Side-chain swaps in a nanobody against a phage tail terminator-like protein

The target, a phage tail terminator-like protein from Chromobacterium: MAIRRALESRLLAWADARELPVAWEAVAFTPPAGAYLKVFLMPAEPVNMDLDSGIREYGLFQVSICTPSGVGPQQAESLADELRDVFAVDEVIGPVRISKTPYRSPGLPSDTHFIVPVTIRYSTI

The starting nanobody: QVQLVESGGGLVQPGGSLRLSCVASGFTISDDNMNWFRQAPGKEREFVAGVVAYEDYKYYADSVKGRFTVSRDDAKNTVYLQMNSLKPEDTGVYYCKRYDVETYSELWGQGTQVTVSS

Structure prediction before any mutation:
Amino acid sequence: MAIRRALESRLLAWADARELPVAWEAVAFTPPAGAYLKVFLMPAEPVNMDLDSGIREYGLFQVSICTPSGVGPQQAESLADELRDVFAVDEVIGPVRISKTPYRSPGLPSDTHFIVPVTIRYSTI
Amino acid sequence: QVQLVESGGGLVQPGGSLRLSCVASGFTISDDNMNWFRQAPGKEREFVAGVVAYEDYKYYADSVKGRFTVSRDDAKNTVYLQMNSLKPEDTGVYYCKRYDVETYSELWGQGTQVTVSS
């Protein structure tokens, strides 16, 4: 809960400034004709560091950038580059630290949108 | 009952300043992203500035960077927008918005009018 809230709150700040609708995980959403974001949080299995330190949690926060199909990749790629700065490596966001520079996967076409997944790795501090 | 009430709008000359307030009731503002939007006559509502839940991360539209400052006072449950170096283009109704990232729902205030005119 706290991890998801912190990451989604930071993403929403950037999305609001760009006026990008966000399809939150497991929330009803009607894709617009224009660009939007789709999010997915993938927590990893907790790892015990030692008996006195408690449990560290690791995971991926995936933000897929969805732009209108048929017009080329430039908008999605530009937004992916911006997202790297929003979740810059070593940034502390609530209870987590961004553990690696966010990276994008190859874009995937669909009937309506070109989709560029961006992977943001985090760990608890 | 949850609500947001904006105040502090008015008529001001170009180059002047105003401070808007948004008082929240029925929820704690530090739990949610708090935003300011504005709407000029005949135009769509546009983002102005915001502050992220649980942290002091602030963000601004390019058109207001360096002139406007958003802040919050958790003790008063209030979000502020300090507007300096006002331009006629800043004229519009300013709305406070809360976004609850746990319920994925929005709450809007009624708005306060800002008019920048000679």

The site centres on a helical stretch of the target, where R5, E8, S9, R10, L12, A13, D16 and A17 offer a mix of charged, polar and hydrophobic surface, with the loop residues W24 and V27 alongside. Numbering is sequential along each chain and follows no antibody scheme. Every structure and every effect on binding here is computed, not measured. Each mutant is compared with the template, the best design so far.

1. Q: Binder Y104, in CDR3, hydrogen-bonds to target E8 and packs against E8, W24 and V27. How does Y104->V change affinity for the target?
A: It probably lowers it greatly. The mutant has no reliable modelled position on the target. Valine is short and lacks a hydroxyl, so it likely supplies neither the ring's broad packing nor the hydrogen bond.

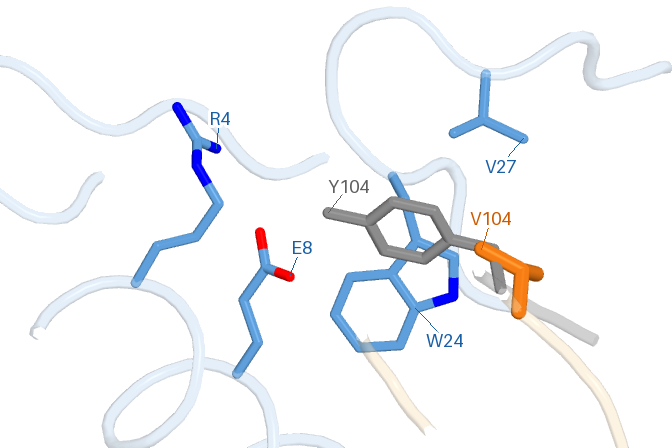
Y104->V, with the old side chain in gray, the new one in orange, and target R4, E8, W24 and V27 in blue. Here and below, any dashes link polar atoms that lie close in one sampled model; a bond that most other predictions lack is treated as absent in the text.

2. Q: Does Y104->W, a larger aromatic in place of the tyrosine that meets target E8, W24 and V27, enhance binding?
A: No, predicted binding falls sharply, and the complex cannot be modelled with confidence. Aromatic character alone seems insufficient. Tryptophan is wider and carries its hydrogen-bond donor in a different place, perhaps out of reach of E8.

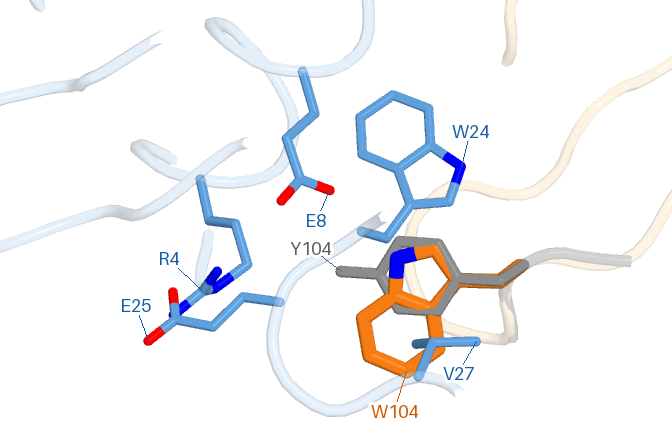
Y104->W beside target R4, E8, W24, E25 and V27.

3. Q: Glutamine, like binder Y104, can donate a hydrogen bond to a carboxylate such as target E8. True or false: Y104->Q would boost affinity.
A: False; predicted affinity drops steeply, and no dependable binding arrangement emerges. A flexible polar side chain is probably a poor substitute for a rigid ring lying against target W24 and V27.

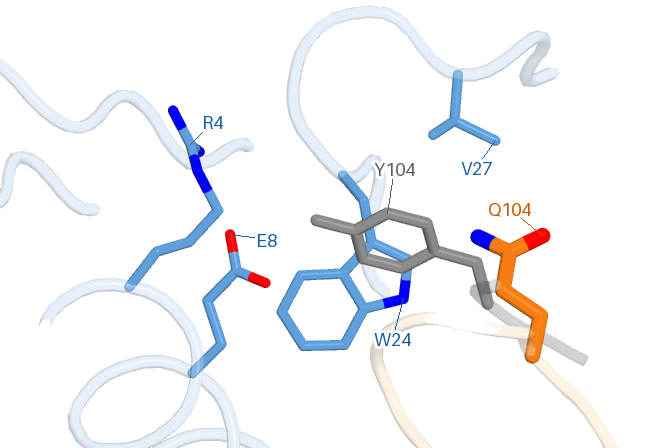
Y104->Q with target R4, E8, W24 and V27.

4. Q: Binder V52, in CDR2, rests against target S9. Would you expect V52->T to loosen the nanobody's hold?
A: No, the predicted hold is about the same, and the template stays. T52 only grazes target S9 and A13, while binder Y54 picks up target A6 and S9, and binder E55 reaches target V92. Threonine has nearly valine's shape, which may explain why it is tolerated.

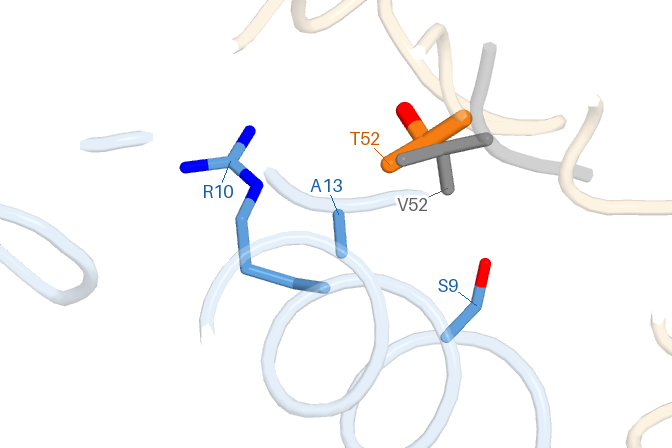
V52->T near target S9, R10 and A13.

5. Q: Binder Y59, in CDR2, packs against target A13. Real talk, is Y59->D bad news for binding?
A: Yes, predicted binding suffers, and the mutant's placement becomes uncertain. Aspartate puts a short, charged group where a ring covered a hydrophobic methyl. Losing that cover is the likely cost, and the acidic target D16 nearby may add repulsion.

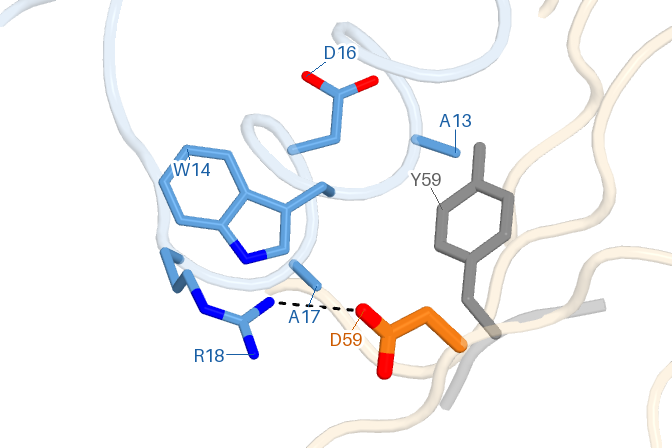
Y59->D with target A13, W14, D16, A17 and R18.

6. Q: Binder N33, in CDR1, packs against target S9 and hydrogen-bonds to its backbone. How does N33->Q change affinity?
A: It probably lowers it. No trustworthy model of the complex results. Glutamine keeps the amide but adds a methylene, and since a backbone partner has little freedom to adjust, the extra length may spoil the hydrogen bond.

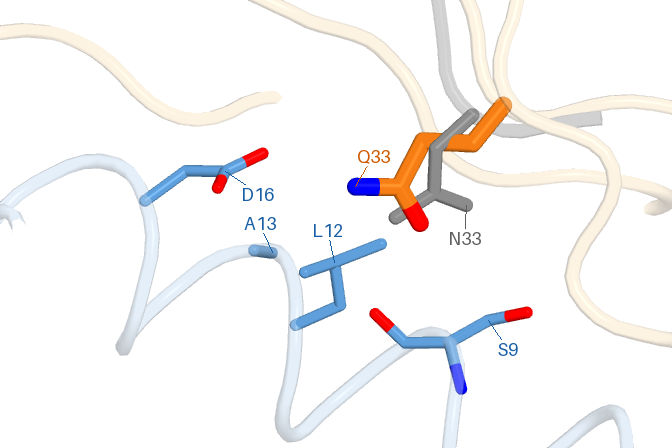
N33->Q beside target S9, L12, A13 and D16.

7. Q: Binder Y57, in CDR2, lies against target R10 and A13. Does the Y57->N variant enhance binding?
A: No, predicted binding is essentially unaltered, and the template keeps its tyrosine. N57 makes only a glancing contact with R10. Giving up the ring costs so little that its packing probably contributes little here.

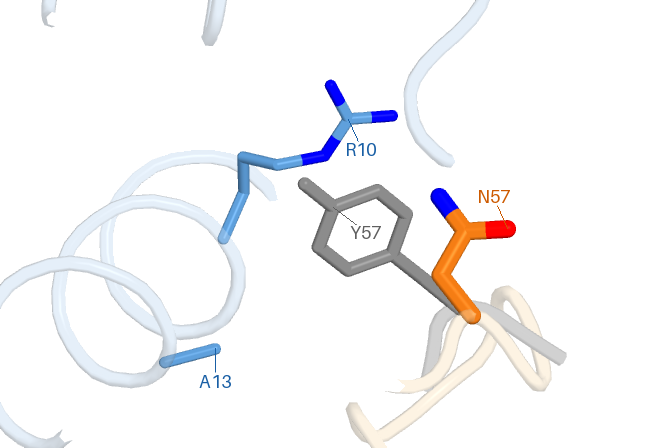
Y57->N near target R10 and A13.

8. Q: Methionine is a long, flexible hydrophobic residue, and binder Y104 contacts target E8, W24 and V27. True or false: Y104->M would boost affinity.
A: False; predicted affinity goes far down, again without a credible docked structure. Methionine has no ring and cannot donate a side-chain hydrogen bond. Taken with valine, tryptophan and glutamine, this suggests the spot needs tyrosine's particular pairing of a flat ring and a hydroxyl at its tip.

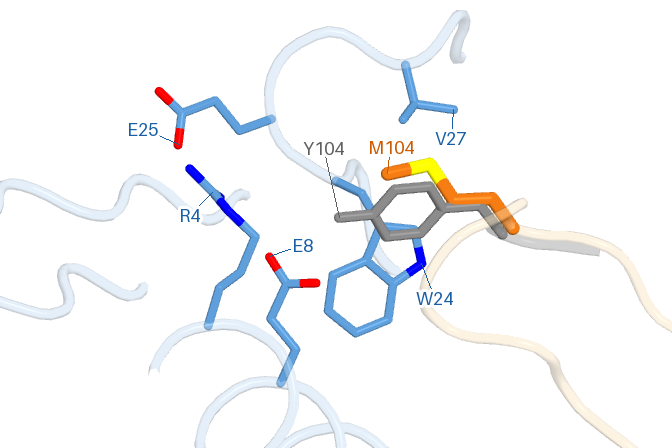
Y104->M, laid onto the template's pose, with target R4, E8, W24, E25 and V27.

9. Q: Binder Y99, in CDR3, packs against target L12 and hydrogen-bonds to target W24. Would you expect Y99->S to loosen the hold?
A: No, it is predicted to tighten it, and this mutant becomes the template. S99 still touches L12 and now hydrogen-bonds to target D16. Binder V101 gains packing against L12 and W24, so removing the ring may let CDR3 settle closer. The gain comes despite binder Y57 losing target A13 and binder E106 approaching the like-charged D16.

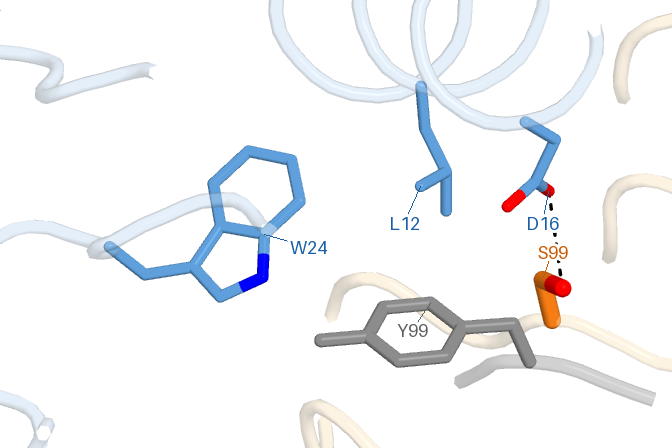
Y99->S with target L12, D16 and W24.

10. Q: Binder E55, in CDR2, forms a salt bridge with target R10. Real talk, is E55->V bad news for binding?
A: Yes, predicted binding suffers badly, and where the mutant would sit is unclear. Valine cannot pair with arginine's charge, so the salt bridge is probably an important anchor, though one swap cannot separate charge from shape.

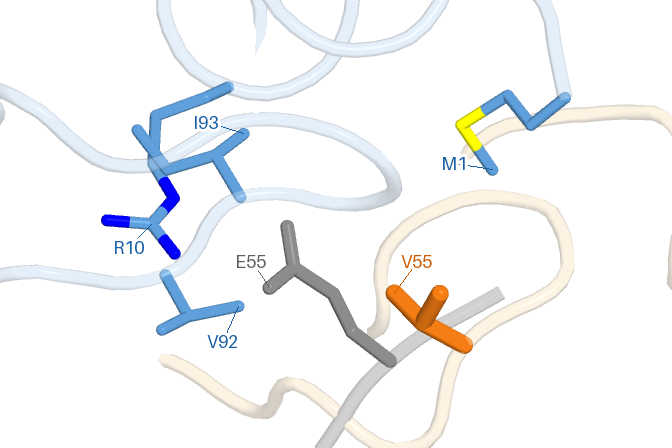
E55->V near target M1, R10, V92 and I93.

11. Q: Binder V52 packs against target S9, and leucine is one carbon larger. How does V52->L change affinity?
A: It probably lowers it by a wide margin. L52 touches both S9 and R10 of the target, but binder V101 loses its contact with target W24. Since valine-sized threonine was tolerated, the likely problem is bulk that shifts the nanobody and disturbs CDR3.

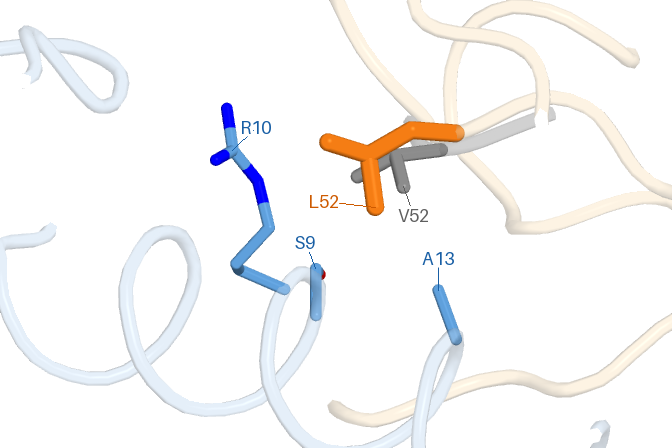
V52->L beside target S9, R10 and A13.

12. Q: In the current template, binder Y57 packs against target R10. Does the Y57->K variant enhance binding?
A: Yes, predicted binding improves, and the swap joins S99 in the template. K57 packs against R10 even though both are positive, so this contact does not explain the gain. Changes elsewhere may: binder V52 gains target A13, binder Y59 gains target W14, and binder E106 is no longer close to target D16.

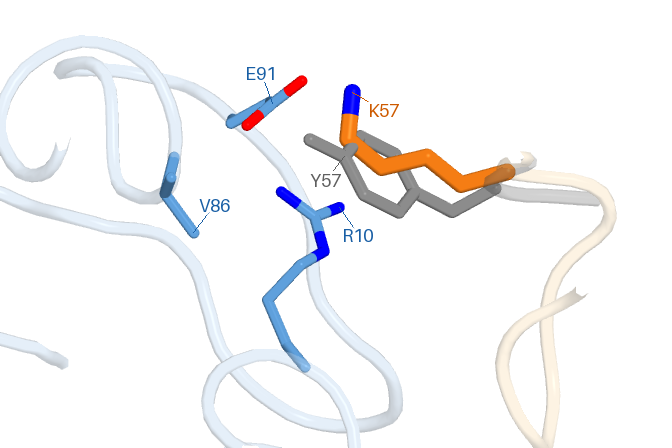
Y57->K with target R10, V86 and E91.

13. Q: Binder N33 hydrogen-bonds to the backbone of target S9, and leucine is similar in size but nonpolar. True or false: N33->L would boost affinity.
A: False; predicted affinity goes down. L33 packs against target L12 and A13, and the hydrogen bond is gone. Binder F37 gains target D16 and E19, and binder K97 packs against D16. Meanwhile binder F47 loses D16 and its backbone hydrogen bond to E19, and binder V52 loses A13. As with glutamine, the result suggests that asparagine's precisely placed amide matters.

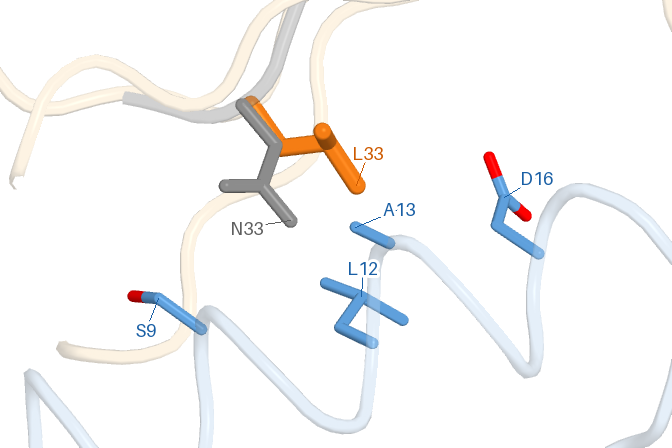
N33->L beside target S9, L12, A13 and D16.

14. Q: Binder Y59 now lies against target A13, W14 and A17. Would you expect Y59->F, which removes only the hydroxyl, to loosen the hold?
A: No, the predicted hold tightens, and F59 is carried into the template. The ring keeps those contacts and adds target V86. This patch is hydrophobic and seems to prefer a wholly nonpolar ring, which also fits the poor showing of aspartate.

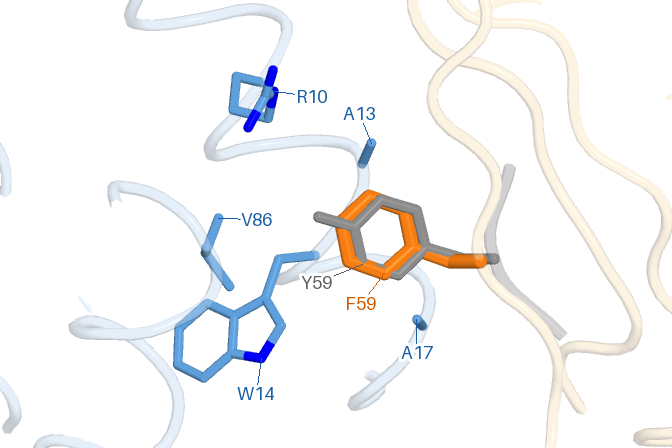
Y59->F with target R10, A13, W14, A17 and V86.

15. Q: Binder E102, in CDR3, packs against target R5 and forms a salt bridge with it. Real talk, is E102->D bad news for binding?
A: No, the prediction is neutral news, and the template keeps glutamate. D102 preserves both the packing and the salt bridge. Arginine's long, flexible side chain can probably accommodate a shorter partner.

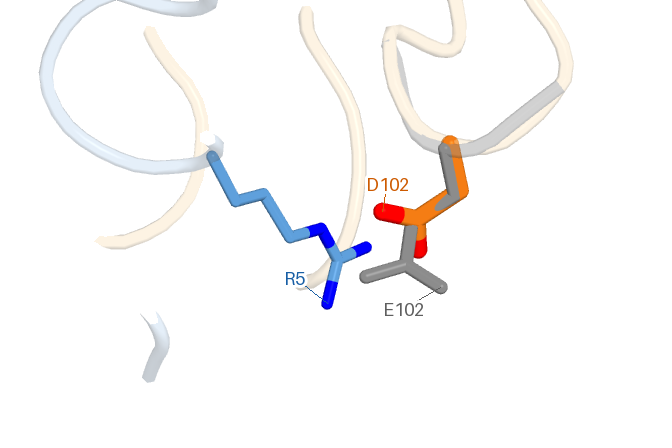
E102->D beside target R5.

16. Q: Binder S99 touches target L12 and hydrogen-bonds to target D16. How does S99->K change affinity?
A: It probably lowers it sharply, so serine stays. K99 touches L12 but forms no salt bridge with D16, and the hydrogen bond disappears. Binder Y54 gains target R5, but binder V101 loses target L12 and W24, and binder Y104 stops packing against target E8. Like the original tyrosine, lysine seems too large to let CDR3 sit close.

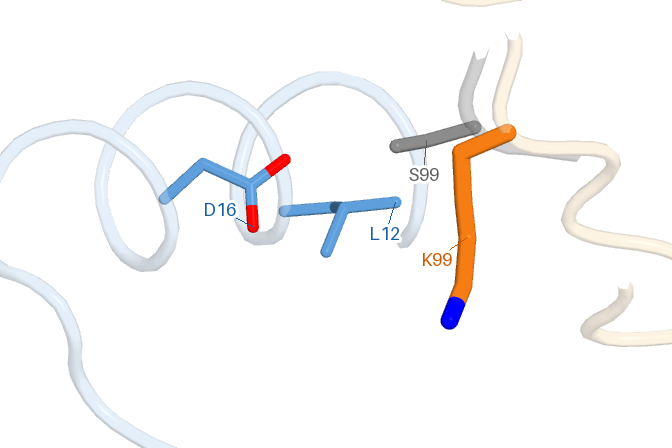
S99->K with target L12 and D16.

The best design carries Y99->S, Y57->K and Y59->F. It is predicted to bind far better than the starting nanobody, and its interface is modelled with confidence.

Its sequence: QVQLVESGGGLVQPGGSLRLSCVASGFTISDDNMNWFRQAPGKEREFVAGVVAYEDKKFYADSVKGRFTVSRDDAKNTVYLQMNSLKPEDTGVYYCKRSDVETYSELWGQGTQVTVSS

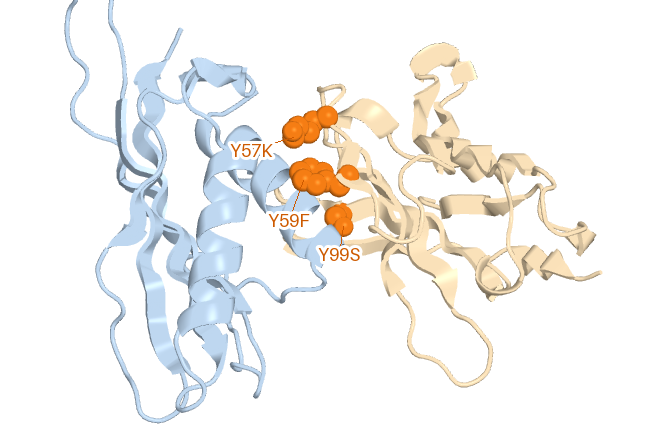
The whole final complex, with the target in pale blue, the binder in pale orange, and the side chains that differ from the start as orange spheres.

So what does this target want from a binder? In CDR3, the predictions favor tyrosine at 104, meeting target E8, W24 and V27. They favor a small polar residue at 99, where serine hydrogen-bonds to target D16 and appears to leave room for binder V101 against target L12 and W24. Either acid serves at 102, opposite target R5.

In CDR1 and CDR2, they favor asparagine at 33 for the backbone of target S9, a valine-sized residue at 52, and glutamate at 55 to pair with target R10. A nonpolar ring at 59 suits the target's A13, W14, A17 and V86 patch. Position 57 is more forgiving, with lysine preferred for reasons that remain unclear. Binder N35, F47 and K97 also meet target D16 in the final model, but no swap tests them.

The predictions argue against replacing binder Y104 or N33, trading the acid at 55 for a hydrophobic residue, putting an acid at 59, or adding bulk at 52 or 99.